How does an antibody grip a surface that offers few charges to pair with? This site, on a coenzyme Q-binding protein COQ10 START domain-containing protein from unclassified Deltaproteobacteria, is mostly methionine, proline, leucine and isoleucine, spread over strands, loops and a helix. A binder must fit those greasy shapes without leaving polar groups buried and unpaired.

Target sequence: MPRSVQTFEVFCSPADFQTVVLDVEKFGDFMDEVVSATIDEQTEDTLIASFVTETNIGGMQLKTEYTTKYTIKPGEVTWTLVSSPTLTKNEGRWLIEAGDDDDEAKVTYELELATNMPIPEPMQTLITDQLVKELADSFRNRAEELFG

Starting antibody Fv: VH: DVQLQESGPSLVKPSQTLSLTCSVTGDSIDSDAWSWIRKFPGNRLEYMGFVVKDIMIYYNPSLKSRISITRDTSKNQYYLDLNSVTTEDTATYYCANWEVFYWGQGTLVTVSA VL: DIVLTQSPATLSVTPGNSVSLSCRASQSVINDLHWYQQKSHESPRLLIKYGSTLVSGIPSRFSGSGSGTDFTLSINSVETEDFGMYFCQQLKSFFGTFGGGTKLEIK

Modelled complex:
């Protein structure tokens, strides 16, 4: 499964953007597709969270459940799949770098998904690319609403 | 060998619901993505929608709130319901897998008063 | 929506001659374009997948070419069993769309 990547600029500091991507239980406040998001375990540098999502893209309805483990470093948040009834891979990365000044950030969002469901590979690629674009937009808009 | 067989009424009155069944043999409906396609008089084909188990469903935007695709794993069948039909819904209806590699024989449904 | 335009609408040919059928997409489908044959009173039959891959069991006189927006189905030395309708389909979007078809008929 190819990795989908989106790079963008956001009008908030890197630390502020990272706060938004780690506020997992608030995801449903600004993303309609998130039915539930629950922190299962948390330490200083790790986070395990469980999600139920219902995505509607161009009339296609997709429901997904998964648990992921996040590894947290300043300016970098990565995750891997813990469990899912339908996903076999859910891996990704937020790379959050300083922009042109202290109140801007350059963000790279990467996502790779795989499934045991009978979904043709071209369809899986289209879904992943659309999800990355929509998620990147949602997080950028949220960060600028809160800190811009 | 995967075989698909459509069944249902050949005549439906305007404003009613067109209901069709696809019976699948030779494979489980849980192992593929399953679709409905129709061919209008004049040979225009329209992809109506598909379903993948209980996790993914697609409806053609032109059919929006009128279409429902459901399935029954115990019977190895999936279904089309098209509400509020008009004479413009007269077509030959096919069940198929998502890629459309396996087609049913097709069933002509006429919508007429 | 991705619109597929097939041309010509009707093509008359004498058996033994070769023909080419066109399918043009309103935006790039890369190679996610497939060709079907439908004879009278039969279900469609897949001939070519992904622009150029001949399906097992389909005669080698059928071939596909093109990518992006312009695709061609070629039939070398048309045989009498080849007459019927030909459709292209894209699966680059979440739902496939079909072209309007080309009717291949005896001249």
């Amino acid at each position: 499964m190819p990795r989908s990547v989106q790079t963008f600029e956001v009008f908030c500091s890197p630390a502020d953007f990272q706060t938004v991507v780690l506020d997992v239980e608030k995801f449903g406040d600004f993303m309609d597709e998130v039915v539930s998001a629950t922190i299962d375990e948390q330490t200083e540098d790790t986070l395990i969270a469980s999600f139920v999502t219902e995505t509607n893209i161009g009339g296609m309805q997709l429901k997904t459940e998964y648990t992921t483990k996040y590894t947290i470093k300043p300016g970098e948040v990565t995750w891997t799949l813990v469990s899912s009834p339908t996903l076999t891979k859910n891996e990704g990365r937020w790379l959050i770098e300083a922009g042109d000044d202290d109140d801007e950030a350059k963000v790279t969002y990467e996502l790779e998904l795989a499934t045991n469901m009978p979904i043709p590979e071209p369809m899986q690629t289209l879904i992943t690319d659309q999800l990355v674009k929509e998620l990147a937009d949602s997080f950028r808009n949220r960060a600028e609403e809160l800190f811009g | 060998d995967v075989q698909l067989q459509e069944s249902g009424p050949s005549l439906v009155k305007p404003s009613q619901t067109l209901s069709l069944t696809c019976s699948v043999t030779g494979d489980s409906i849980d192992s593929d993505a399953w679709s409905w396609i129709r061919k209008f008089p004049g040979n225009r084909l329209e992809y109506m929608g598909f379903v993948v188990k209980d996790i993914m469903i697609y409806y053609n935007p032109s059919l929006k709130s009128r279409i429902s695709i459901t399935r029954d794993t115990s019977k190895n069948q999936y279904y089309l319901d098209l509400n509020s039909v008009t004479t413009e819904d007269t077509a030959t209806y096919y069940c198929a897998n998502w890629e459309v590699f396996y087609w049913g024989q097709g069933t002509l449904v006429t919508v007429s008063a | 929506d991705i619109v597929l335009t097939q041309s010509p609408a009707t093509l008359s040919v004498t058996p033994g001659n070769s023909v080419s059928l066109s399918c043009r997409a309103s935006q790039s489908v890369i190679n996610d374009l497939h060709w079907y044959q439908q004879k009278s009173h039969e279900s469609p039959r897949l001939l070519i997948k992904y622009g150029s891959t001949l399906v097992s069991g389909i005669p080698s006189r059928f071939s596909g070419s093109g990518s992006g927006t312009d695709f061609t189905l070629s039939i070398n030395s048309v045989e009498t069993e080849d007459f019927g309708m030909y459709f292209c389909q894209q699966l680059k979007s979440f739902f496939g769309t079909f072209g309007g078809g080309t009717k291949l008929e005896i001249k």

Every structure here is predicted, and every binding outcome is computed from those structures rather than measured. Numbering runs sequentially along each chain. Binder residues are marked VH or VL, and all others belong to the target. The starting design is the first lead.

## Mutant 1: VH I55V

VH I55, in CDR-H2, makes a backbone hydrogen bond with target K63 and rests against T86 and M117. With valine here, the modelled complex is likely no different in strength from the current lead's, so the lead stays. Valine keeps M117 but loses T86 and K63, and the backbone bond from VH I57 to Q61 also goes. A new contact between VH V52 and target I119 may partly compensate.

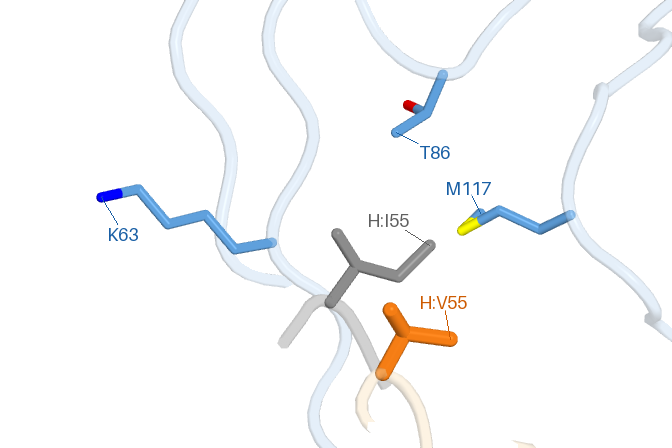
VH I55V near target K63, T86 and M117, with the old side chain gray, the new one orange and target residues blue. Here and below, any dashes link polar atoms that lie close in one sampled model; some don't hold up in repeat predictions, and the text doesn't count them.

## Mutant 2: VH F50N and D54Y

VH F50 lies against target M123, while VH D54 only grazes K63. This variant is expected to bind far less avidly than the current lead and is dropped. The model cannot place it reliably. Asparagine is plausibly a poor partner for methionine, but the swaps cannot be judged separately.

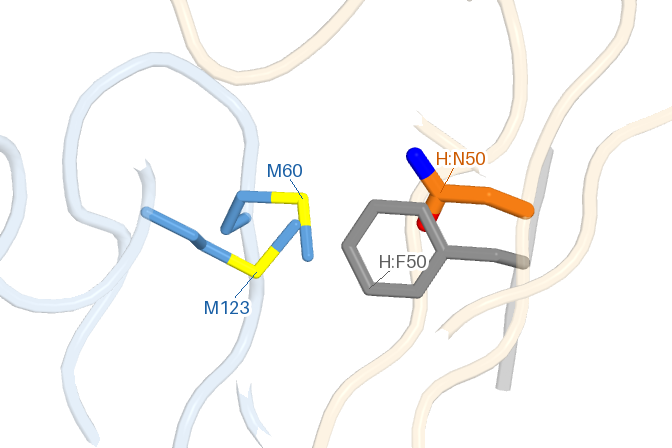
VH F50N beside target M60 and M123.

## Mutant 3: VH D30E

VH D30, in CDR-H1, just brushes target P118. The glutamate variant is predicted to bind about as well, leaving the lead unchanged. The contact stays marginal, so the longer acid probably finds nothing new to hold.

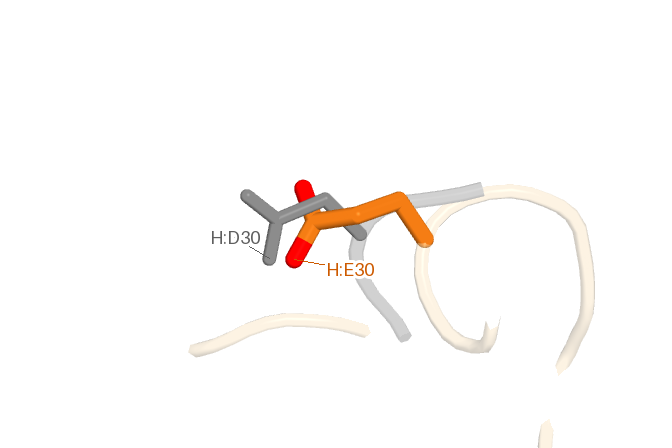
VH D30E, with no target residue close enough to draw.

## Mutant 4: VH D30W

The same peripheral aspartate near target P118 now becomes tryptophan. The complex is predicted to be looser than with the current lead, and the swap is discarded. No dependable binding geometry emerges. The position may prefer an acid or dislike bulk, though its faint contact does not explain why.

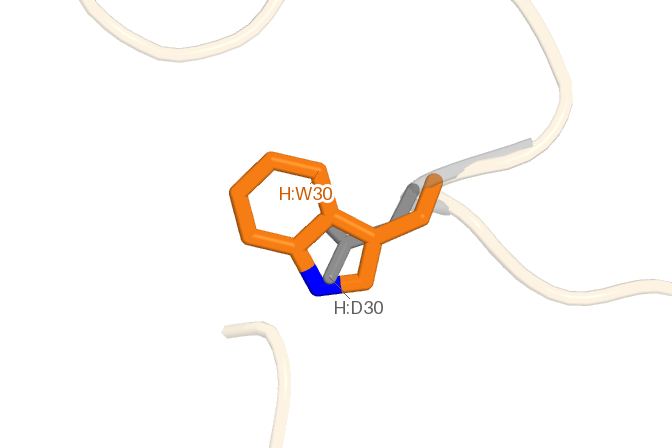
VH D30W overlaid on the lead's pose, with no target residue close enough to draw.

## Mutant 5: VH S31V and I55D, VL F94L

VH S31 skims target P118, and VH I55 meets K63, T86 and M117. VL F94, in CDR-L3, covers a hydrophobic patch of I57, M60, L126 and I127. This variant is expected to bind far less avidly and is set aside. Its placement is uncertain. Putting a charge beside M117 and removing an aromatic ring could both be costly.

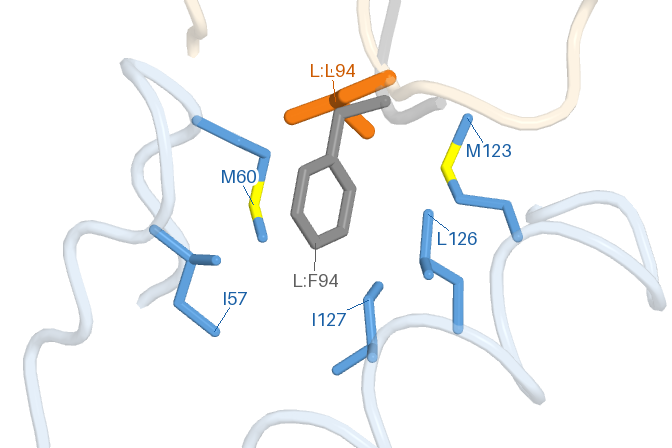
VL F94L overlaid on the lead's pose, among target I57, M60, M123, L126 and I127.

## Mutant 6: VH Y58F, VL D32Y

VH Y58 sits against target G59 and M60, while VL D32, in CDR-L1, scarcely reaches P122. The variant is predicted to bind better and becomes the current lead. VH F58 keeps the same partners, and VL Y32 now settles against P122. Aromatic faces suit proline rings, which offers a plausible explanation, although neither swap is tested alone.

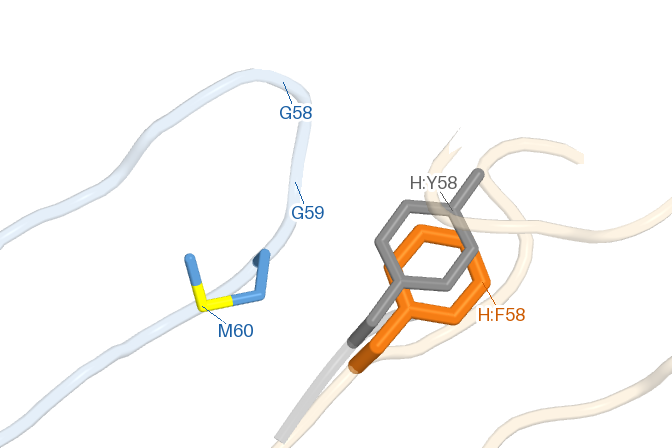
VH Y58F beside target G58, G59 and M60.

## Mutant 7: VH D54Q and F58L

VH D54 has no lasting partner in the current lead, and VH F58 covers target G59 and M60. The modelled complex is likely looser with these swaps, so neither is kept. VH Q54 also finds no partner, and VH L58 touches G58 instead. Although VL Y32 gains L126, the backbone bonds to Q61 and K63 disappear. Perhaps the ring helps hold CDR-H2 against the target strand.

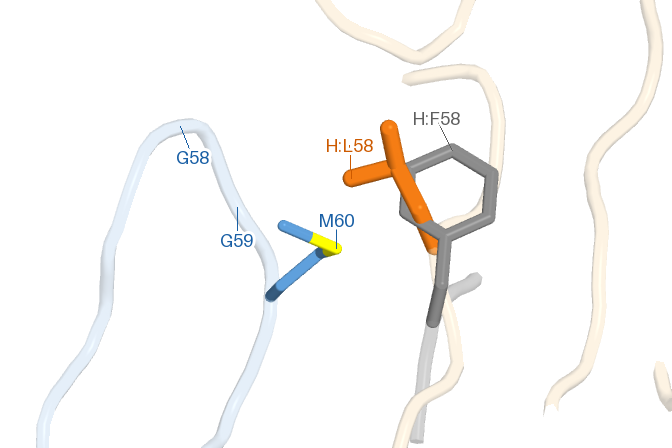
VH F58L beside target G58, G59 and M60.

## Mutant 8: VH I55V, I57L and F58Y

VH I55 contacts target K63, T86 and M117, VH I57 lies against Q61 and bonds to its backbone, and VH F58 covers G59 and M60. This variant is predicted to bind less avidly, and the lead stands. VH V55 retains only M117, VH L57 merely grazes M60, and VH Y58 keeps only G59. VH F50 gains M60, but that apparently cannot offset the loosened strand pairing.

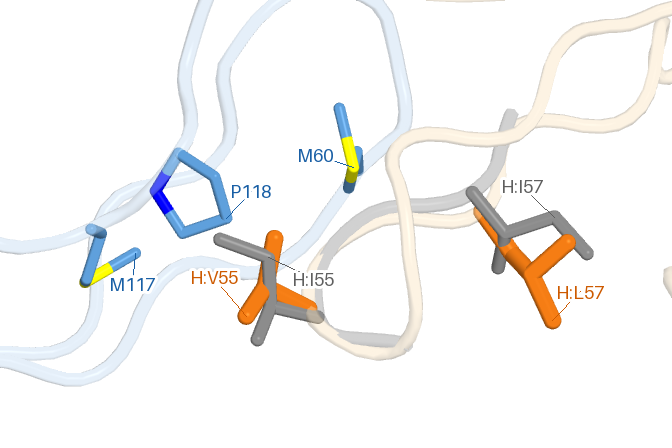
VH I55V and I57L near target M60, M117 and P118, with the lead overlaid on the mutant's pose.

## Mutant 9: VH S31R and I55R, VL F94L

VH S31 brushes target P118, and VH I55 meets K63, T86 and M117. VL F94 covers its hydrophobic patch, which in the current lead includes M123. The variant is predicted to bind far worse and is dropped. The model finds no trustworthy arrangement. Arginine could be unwelcome near K63, but this mutant shares VL F94L with mutant 5, so charge cannot be singled out.

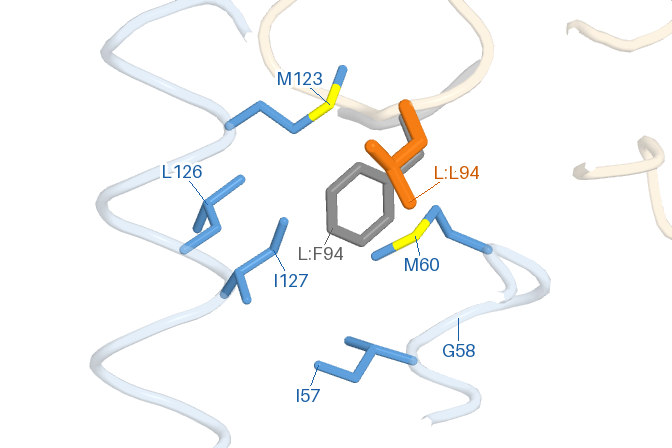
VL F94L overlaid on the lead's pose, among target I57, G58, M60, M123, L126 and I127.

## Mutant 10: VH I55Q, M56F and I57H

VH I55 and I57 make backbone bonds to target K63 and Q61. Between them, VH M56 nestles among M60, L62, I119 and M123. The complex is expected to be far looser than with the current lead, which is retained. No reliable pose results. A rigid ring may fit poorly where flexible methionine sat, and the more polar neighbours may add to the cost.

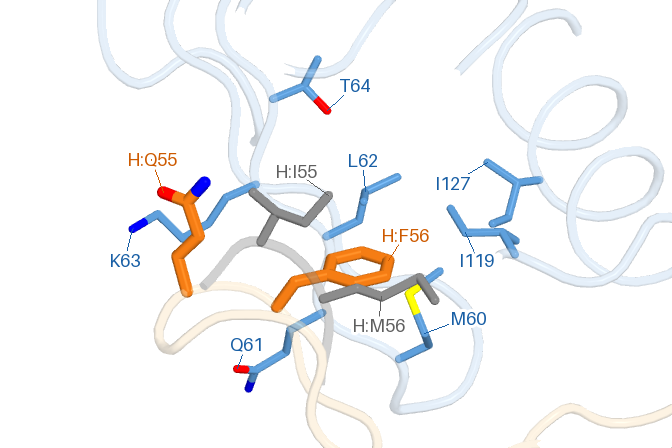
VH M56F and I55Q overlaid on the lead's pose, near target M60, Q61, L62, K63, I119 and I127.

## Mutant 11: VH A33K, VL L91D and F94Y

VH A33 and VL L91 only skim target P118 and P122, respectively, while VL F94 covers the hydrophobic patch. This variant is predicted to bind more avidly, and all three swaps enter the current lead.

VH K33 now lies against P120, VL D91 grazes P120 and P122, and VL Y94 keeps the patch covered. VH Y59 gains a backbone bond to G59, and VH W98 trades M123 for P118 and I119. Side-chain contacts from VH K53 to M117 and VH I57 to Q61 are lost. Longer strand pairing and closer coverage of the proline-rich loop may explain the gain, but no single swap can be credited.

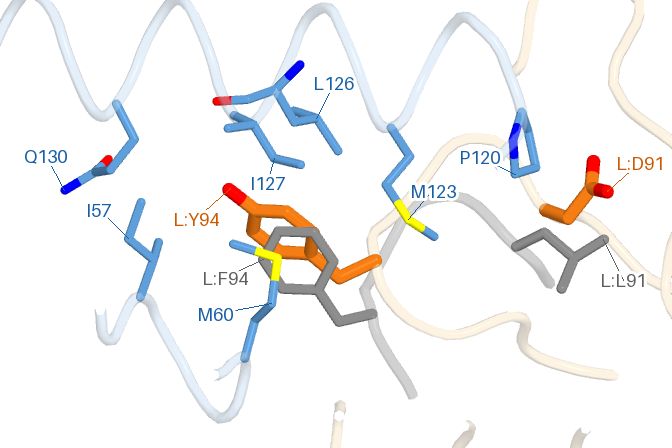
VL F94Y and L91D near target I57, M60, P120, M123, L126, I127 and Q130.

## Mutant 12: VH F50S

VH F50 rests against target M123. The serine variant is predicted to bind far worse and is discarded. Serine makes no lasting contact. VH F58 picks up M123 but loses G59, and VH V52 and M56 gain M117. Because this swap comes alone, it gives good evidence that the phenylalanine matters, probably by filling the space beside M123.

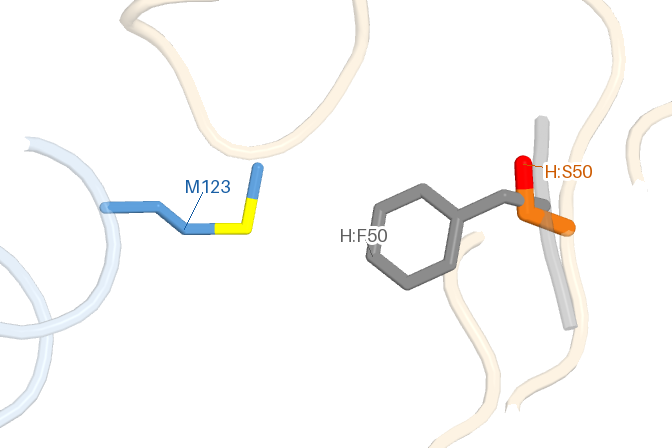
VH F50S beside target M123.

## Mutant 13: VH F50N and V52I

VH F50 contacts target M123, and VH V52 contacts P118. The complex is computed to be far looser with these swaps, so the current lead stays. The model cannot settle on a position for the binder. Losing the ring could be enough, as mutant 12 suggests, leaving the effect of isoleucine unknown.

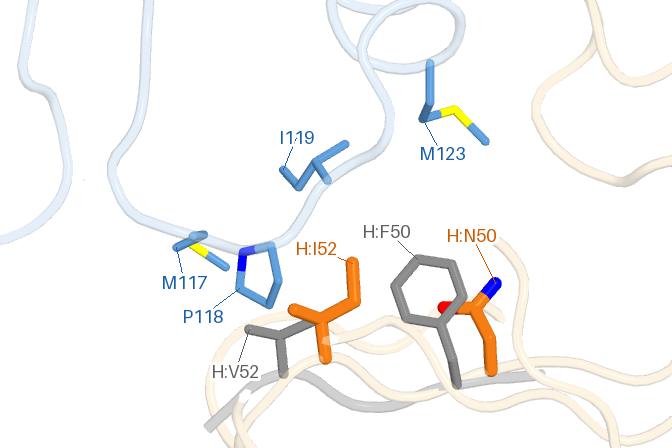
VH V52I and F50N overlaid on the lead's pose, near target M117, P118, I119 and M123.

## Mutant 14: VH E99L

VH E99, in CDR-H3, only brushes target P118 in the current lead. The leucine variant is expected to bind far less avidly and is not kept. Its placement is unreliable, which so light a contact does not explain. Glutamate may instead support the antibody's own loop shape or charge balance.

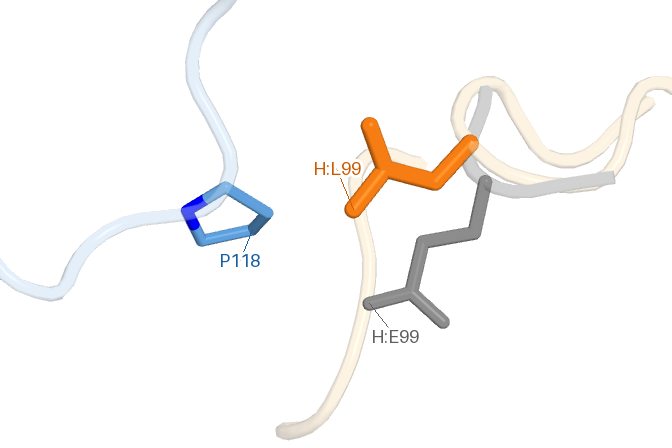
VH E99L near target P118.

## Mutant 15: VH I55V

VH I55 still bonds to the backbone of target K63 and touches T86 and M117. The valine variant is predicted to bind better and becomes the current lead. It keeps K63 and T86 while easing off M117. Unlike in mutants 1 and 8, the backbone bond survives, suggesting that valine's value depends on its surroundings. The contacts alone do not explain the gain.

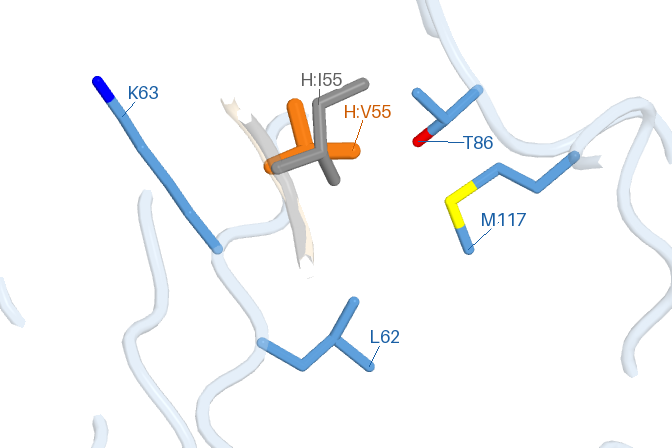
VH I55V beside target L62, K63, T86 and M117.

## Mutant 16: VL D91E

VL D91 just reaches target P120. With glutamate, the modelled complex is likely tighter than with the current lead, and the swap is kept. VL E91 rests properly against P120, although VL K92 loses P122. The extra methylene probably supplies the reach while preserving the charge.

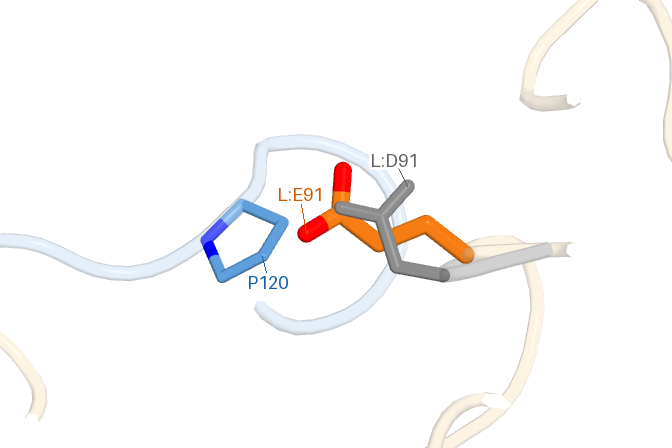
VL D91E beside target P120.

## What the target wants

Mutant 16 is the best design overall, with a confidently modelled interface and far stronger predicted binding than the start. It carries VH A33K, I55V and Y58F, with VL D32Y, L91E and F94Y.

Final sequence: VH: DVQLQESGPSLVKPSQTLSLTCSVTGDSIDSDKWSWIRKFPGNRLEYMGFVVKDVMIFYNPSLKSRISITRDTSKNQYYLDLNSVTTEDTATYYCANWEVFYWGQGTLVTVSA VL: DIVLTQSPATLSVTPGNSVSLSCRASQSVINYLHWYQQKSHESPRLLIKYGSTLVSGIPSRFSGSGSGTDFTLSINSVETEDFGMYFCQQEKSYFGTFGGGTKLEIK

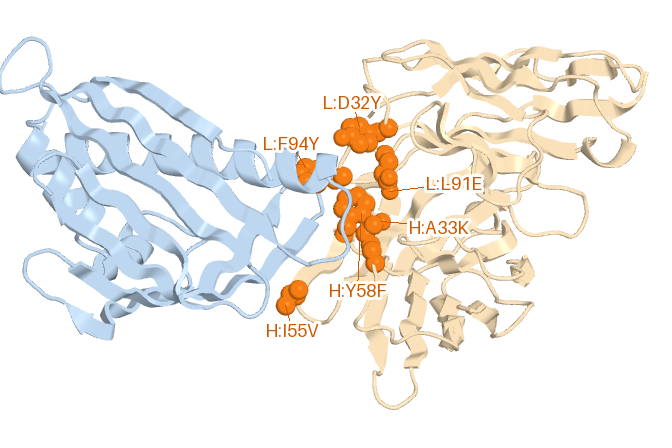
The final complex, with the target pale blue, the binder pale orange and side chains that differ from the start as orange spheres.

The predictions favor a CDR-H2 that pairs with the target backbone, joining VH V55, I57 and Y59 to K63, Q61 and G59. The best designs have a branched, nonpolar side chain at VH 55 and flexible methionine at VH 56, reaching among M60, L62, M117, I119 and M123. They also have aromatic rings at VH 50 against M123, VH 58 against G59 and M60, and VL 94 against I57 and L126.

Around the target's prolines, the predictions favor VH V52 and W98 by P118, VL Y32 on P122, and the long side chains of VH K33 and VL E91 against P120. Of these, only the VL glutamate is tested alone.

They argue against a small polar residue at VH 50, tryptophan at VH 30 and leucine in place of VH E99. With less certainty, because these swaps come in combinations, they also discourage leucine at VH 58 or VL 94 and polar, charged or bulky replacements across VH 55 to 57.